A helical minibinder against a DUF4357 domain-containing protein

The target was a DUF4357 domain-containing protein from Eubacteriales, or possibly one domain of it: MDFYMKSAKNNYLARLTYTEGQFVLKKGSTVSQNVSNHFKSYKTVIKRREEAGIKDDELTLKKDIVFNSSSVAGEFVCGSSCNGPSSWKTESGITLKEWMQSL

The starting design was an 84-residue minibinder: SSSYLISFLFEITEKIGAQIEEITFKISEIEEALEAVRRGEASGSEETQEERARRLARLKAQLRQLSREFRQLKMILQALMRAQ

Computed backbone of the complex, before any changes:
Amino acid sequence: MDFYMKSAKNNYLARLTYTEGQFVLKKGSTVSQNVSNHFKSYKTVIKRREEAGIKDDELTLKKDIVFNSSSVAGEFVCGSSCNGPSSWKTESGITLKEWMQSL
Amino acid sequence: SSSYLISFLFEITEKIGAQIEEITFKISEIEEALEAVRRGEASGSEETQEERARRLARLKAQLRQLSREFRQLKMILQALMRAQ
């Protein structure tokens, strides 16, 4: 099942695939330019972005990235604190939390 | 179907998954510190050989503890995924 986070204001569009308890942030997803330095996961997001080749002039993922938490994937994308279950949405606008409750 | 059970297990899975991500980062920090010691990089002060050996031992002990916690959390996560 595919989920999306997007922001015209912060210029990102990301696709997350949920499969058997794992979250795969898909190649071609874009991430926010800035990363806040005042949230708990700041250092983790910076390091993982560097490992993925994300830099000031390259904000597009070149390969899939696996996460164990939708909130951690969301923080990677938006560069700030993120509630993954309420922020990731299907194409039709159903949240990840609502989708999980409907299974 | 048991939608409330599935939702509850998902919330726990999210928490365990976030803990695994945090421990992975801590392990990488310790591994970088260990590599710096192996390269002979100073901690910003003059260290005796005994002080350096104690610092190396502490870093190795921390890595062992975090590695055990990582394995335990991975086992819990796998069990949670099987229950869903």

The binder's first helix lay across a site of mixed chemistry. At one end, its Phe10 rested in a hydrophobic patch formed by target Phe23, Pro85, Leu96 and Met100. In the middle, its Glu14 and Glu21 hydrogen-bonded to a polar stretch running from target Asn68 to Ser71. At the other end, its Phe25 and nearby glutamates met a basic surface including target Lys47 and Arg48. All structures and effects on binding described here came from computational prediction, not laboratory testing.

The first trial was E21D. According to the prediction, it made the binder better at holding the target. Glu21 had formed a salt bridge with target Arg48. The shorter aspartate gave this up but hydrogen-bonded to target Asn68 and the backbones of Asn68 and Ser69, while its own backbone engaged Arg48. Its reach apparently suited the polar stretch better. This variant became the working design, the base for further edits.

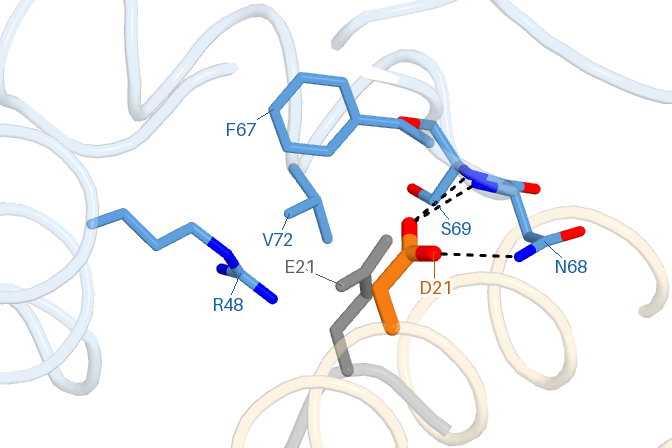
E21D, with the old side chain in gray, the new one in orange, and target Arg48, Phe67, Asn68, Ser69 and Val72 in blue. Dashes in these pictures mark polar contacts in a single prediction; only those that persist from model to model count as bonds in the text.

The variant combining S3N, E14N and D21M showed a large loss of predicted affinity. It could not be placed reliably on the target, so its contacts were unknown. Both carboxylates facing the polar stretch had been removed, a plausible cause, although the edits were not separated.

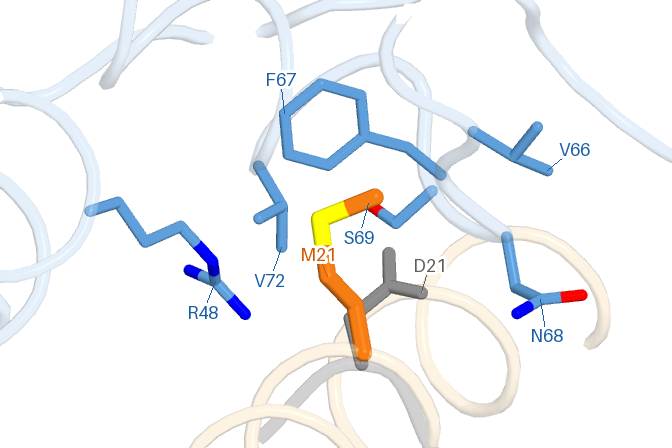
D21M laid onto the earlier design's pose, beside target Arg48, Asn68, Ser69 and Val72.

The computed affinity conferred by S3I, E14D and K74N roughly equalled that of the working design, which was retained. Asp14 preserved the glutamate's hydrogen bonds to the target serines and added bonding to the Ser71 side chain. Ile3 only grazed target Gln101, as serine had, and Asn74 lost a marginal contact with target Asn68.

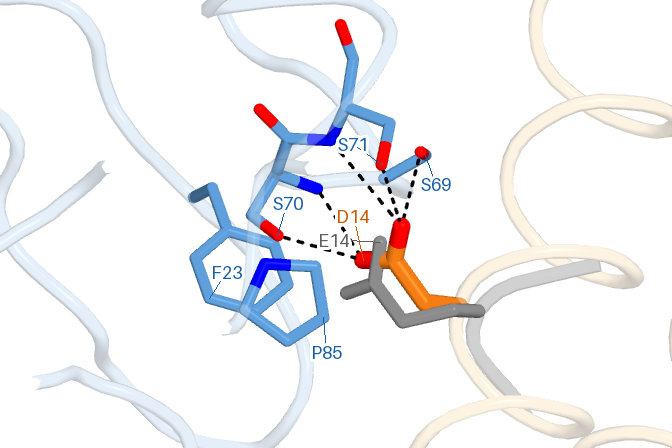
E14D beside target Phe23, Ser69, Ser70, Ser71 and Pro85.

Next, D21E and F25Y were predicted to make the binder much worse at holding the target. Glu21 recovered its salt bridge with target Arg48 but surrendered the aspartate's additional hydrogen bonds. Tyr25 lay against target Lys43, Thr44 and Lys47, whereas phenylalanine had reached Arg48. Reversing E21D probably explained some of the loss, leaving the tyrosine's share uncertain.

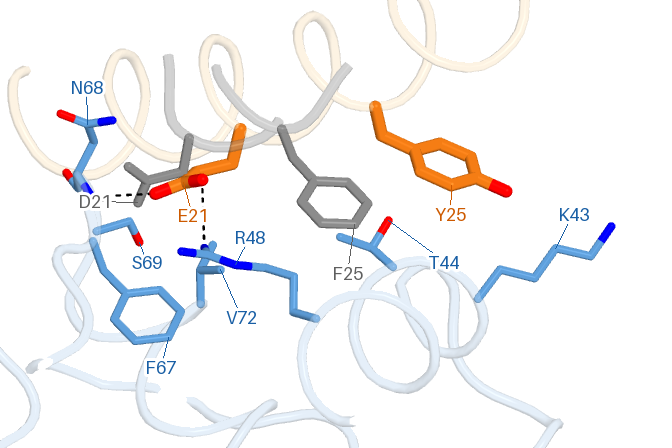
D21E and F25Y among target Lys43, Thr44, Arg48, Asn68 and Ser69.

A trial of F10Y, E14R and A18K gave a steep fall in predicted affinity, with no dependable model of the complex. In the old arrangement, these edits would have brought a hydroxyl into the hydrophobic patch and long, positive side chains to the serine region, where a carboxylate had accepted hydrogen bonds. Any of them could have contributed.

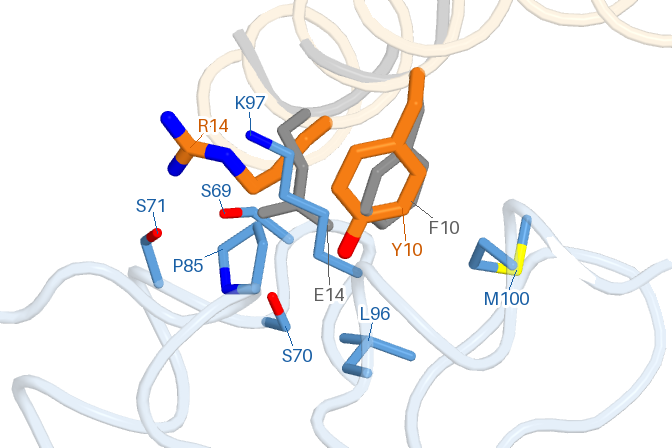
F10Y and E14R laid onto the earlier design's pose, near target Ser69, Ser70, Pro85, Leu96 and Met100.

With D21I, E22W and E29D, the expected affinity trailed far behind that of the working design, and the binder's placement was uncertain. Isoleucine could not reproduce the side-chain hydrogen bonds of Asp21, and shortening Glu29 may have strained its salt bridge with target Lys47. Tryptophan added bulk where Glu22 had merely brushed target Arg48.

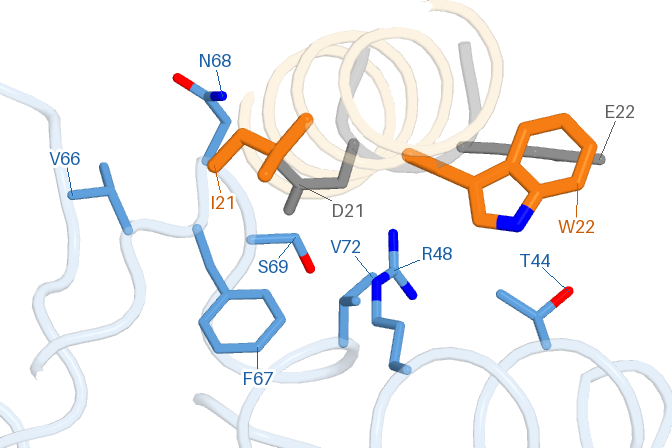
D21I and E22W laid onto the earlier design's pose, near target Thr44, Arg48, Asn68 and Val72.

According to the prediction, I20V, E46G and E51Q left the binder about as good at holding the target, and they were not kept. Valine rested against target Asn68 just as isoleucine had. Binder positions 46, in the loop, and 51, in the second helix, made no lasting target contact before or after.

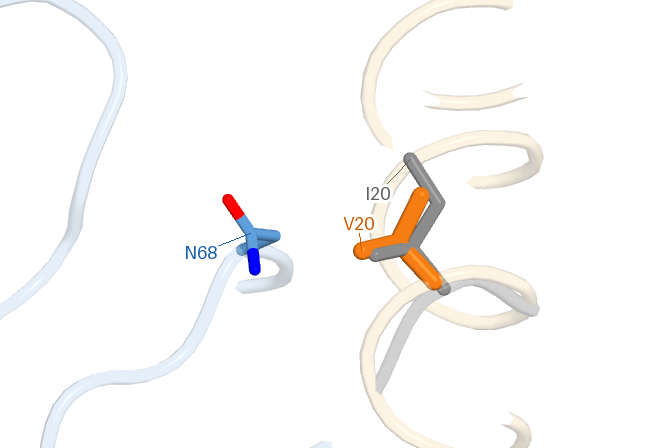
I20V beside target Asn68.

The E14N, A18T and E22Y variant suffered a large predicted loss of affinity and had no well-defined bound position. Asparagine removed the charge facing the target serines, while threonine introduced a branched side chain close to target Ser69 and Val72. Either might have disturbed the polar stretch, and an effect of Tyr22 could not be excluded.

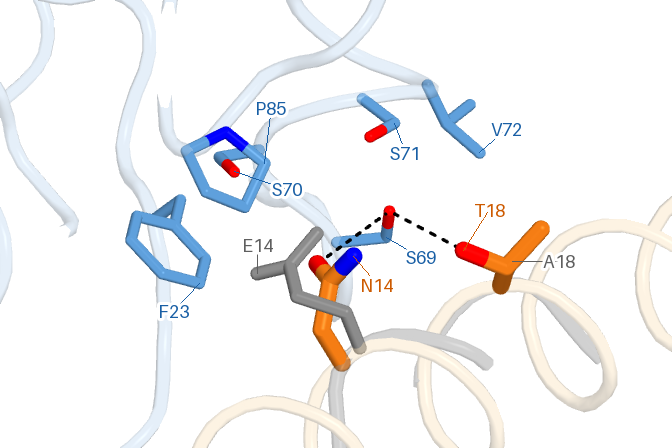
E14N and A18T beside target Ser69, Ser70, Ser71, Val72 and Pro85.

The modelled affinity with I6V, G17S and E32P was close to that of the working design, which stayed in place. Val6 remained peripheral, and Ser17 settled against target Asn68 and Ser69, which glycine had scarcely reached. Pro32 removed a negative charge near target Glu51, but proline also tends to disrupt helices, so gains and costs may have cancelled.

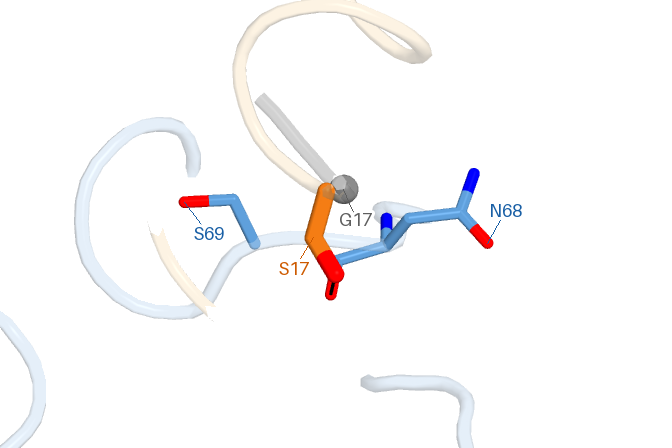
G17S beside target Asn68 and Ser69.

S7G and E50G together made the binder no better or worse at holding the target in the prediction, and were set aside. Gly7 lost the serine's hydrogen bond to target Gln101, suggesting that this bond mattered little. Binder position 50 had no stable contact in either form.

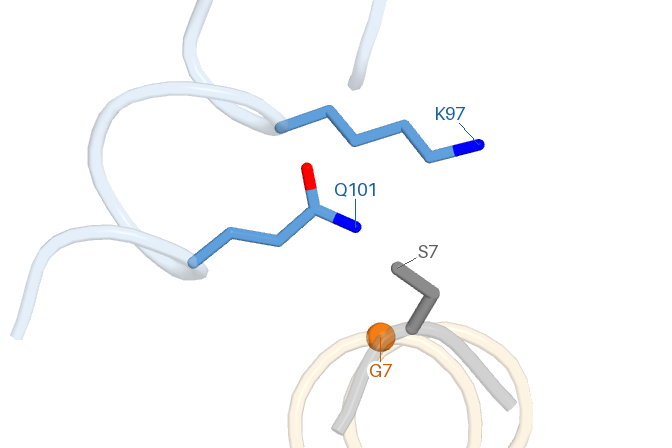
S7G near target Lys97 and Gln101.

The single edit A18D brought a large drop in predicted affinity. The alanine had lightly touched target Ser69 and Val72. Aspartate formed a hydrogen bond to Ser69, but binder Glu14 lost its own bond to that serine, and the backbone of binder Asp21 released target Arg48. A larger side chain here seemed to disturb its neighbours, a reading also consistent with the variants containing Lys18 and Thr18.

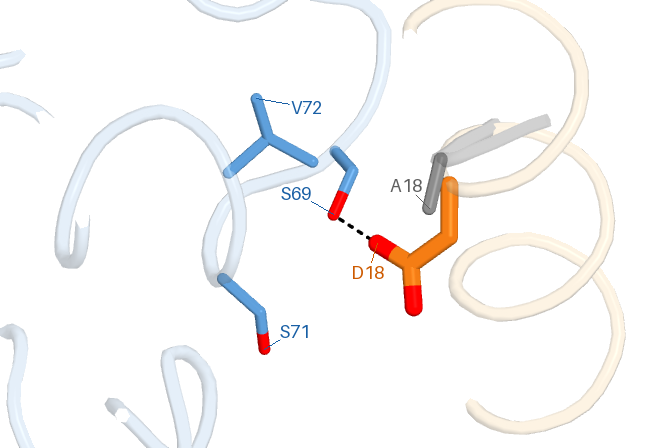
A18D beside target Ser69, Ser71 and Val72.

The computed affinity conferred by E22W, F25E and E29K fell far short of the working design's. Glu25 replaced aromatic packing on target Thr44, Lys47 and Arg48 with a like charge near target Glu51. Lys29 forfeited the salt bridge to Lys47, and Trp22 found no steady partner. Packing and charge pairing both appeared to suffer.

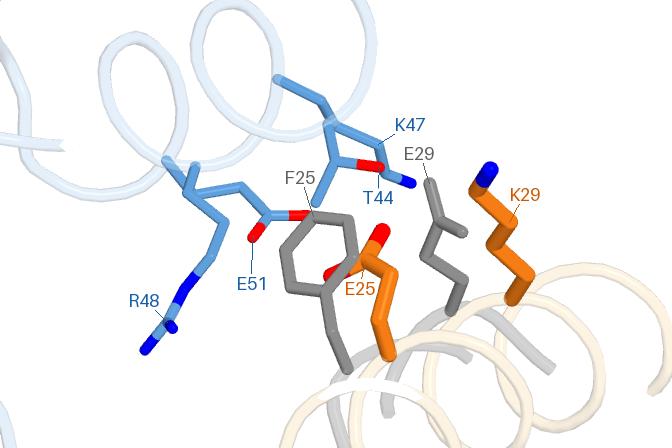
F25E and E29K facing target Thr44, Lys47, Arg48 and Glu51.

E11D alone was predicted to leave the binder's hold on the target essentially unchanged, and was not adopted. Glu11 had lacked a persistent contact, and aspartate only skimmed target Lys97.

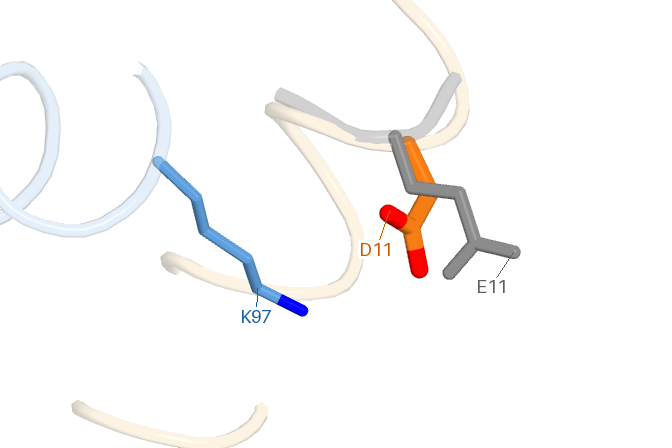
E11D near target Lys97.

The S3R variant gave approximate parity in predicted affinity, so the working design kept its serine. Both side chains made only glancing contact with target Gln101 at the edge of the site.

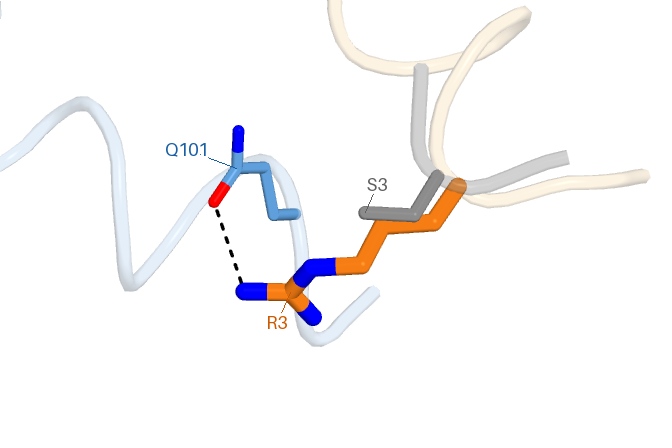
S3R near target Gln101.

The predicted affinity conferred by S7G, E14D and K74F exceeded that of the working design, and all three edits were carried forward. Asp14 hydrogen-bonded to target Ser69, Ser70 and Ser71. Gly7 gave up its bond to target Gln101, which the backbone of binder Ser3 now engaged, and binder Glu11 packed against target Pro85 and Lys97. Phe74 had no steady contact. Since S7G and E14D had each appeared in neutral variants, the gain could not be assigned to one edit.

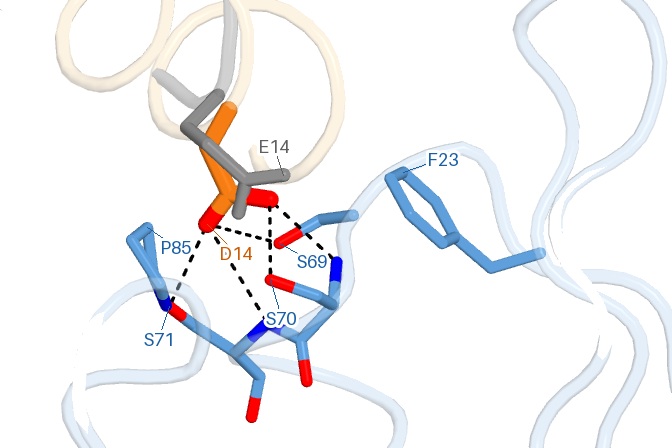
E14D with target Ser69, Ser70 and Ser71, alongside Phe23 and Pro85.

According to the prediction, E11D with T13F made the binder better at holding the target, and both entered the working design. Asp11 kept the glutamate's salt bridge to target Lys97 but left Pro85. Phe13 lay against target Gly21, where threonine had made no lasting contact, and binder Ile6 and Phe70 also gained packing. Glycine leaves backbone exposed for a ring to cover, which may explain the gain, although T13F was never tried alone.

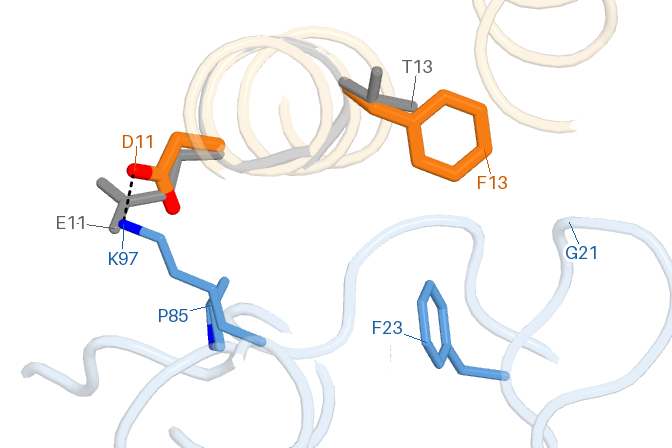
E11D and T13F among target Gly21, Phe23, Pro85 and Lys97.

The variant with S3R and M81R lost predicted affinity and was not kept. Arg3 retained the backbone hydrogen bond to target Gln101. Met81 had packed against target Met100 and Leu103, whereas Arg81 turned to Gly21 and the backbone of Glu20, and binder Phe74 lost its contact with Glu20. Because S3R had been neutral in an earlier working design, the loss of the hydrophobic methionine was the likelier cause.

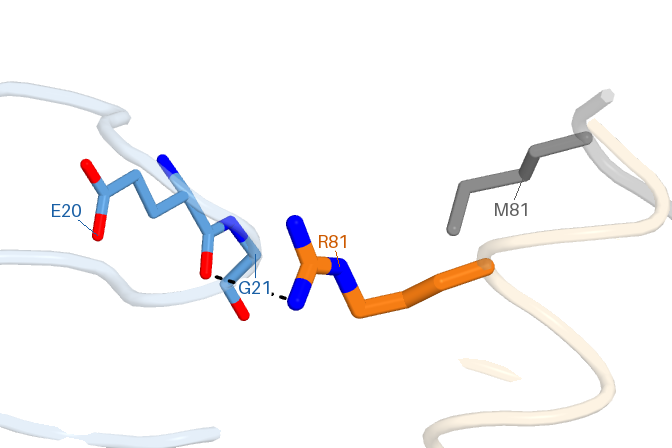
M81R near target Glu20 and Gly21, with the old binder laid onto the new pose.

With D14A and F25Y, the expected affinity was far below that of the working design, and no reliable bound arrangement emerged. Alanine could not replace the carboxylate's hydrogen bonds to the target serines. Tyr25 had also appeared in an earlier large loss, however, so the blame could not be placed on D14A alone.

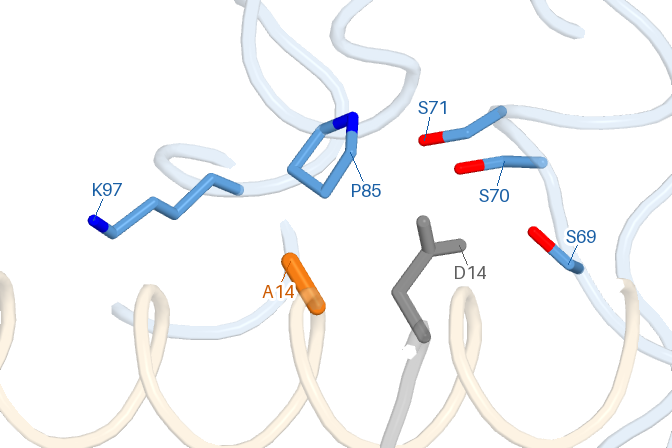
D14A laid onto the earlier design's pose, beside target Ser69, Ser70, Ser71 and Pro85.

The best design overall carried S7G, E11D, T13F, E14D, E21D and K74F. Its interface was modelled with confidence, and it was predicted to bind far better than the starting design: SSSYLIGFLFDIFDKIGAQIDEITFKISEIEEALEAVRRGEASGSEETQEERARRLARLKAQLRQLSREFRQLFMILQALMRAQ

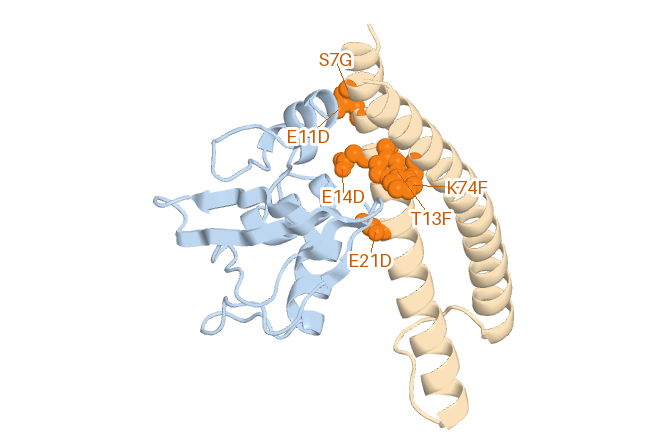
The whole final complex, with the target in pale blue, the binder in pale orange and the side chains that differ from the start as orange spheres.

The predictions favored a binder with short carboxylates facing the target's polar stretch: Asp21 at Asn68 and Ser69, and Asp14 at Ser69 through Ser71. The preference for aspartate over glutamate was clear at position 21 and less certain at 14. Between them, position 18 did best as a small alanine.

On the flanks, the favored design placed Phe10 in the hydrophobic patch, Ile6 and Met81 against target Met100, and Phe13 and Phe74 over target Gly21. Its Phe25 lay along the helix bearing target Thr44 and Arg48, while Asp11 and Glu29 paired with target Lys97 and Lys47, respectively. The predictions argued against an acid at binder position 18 and, on the evidence of combined edits, against other bulk there, removing the acids at 14 or 21, making Phe25 more polar, or putting a positive charge in place of Met81.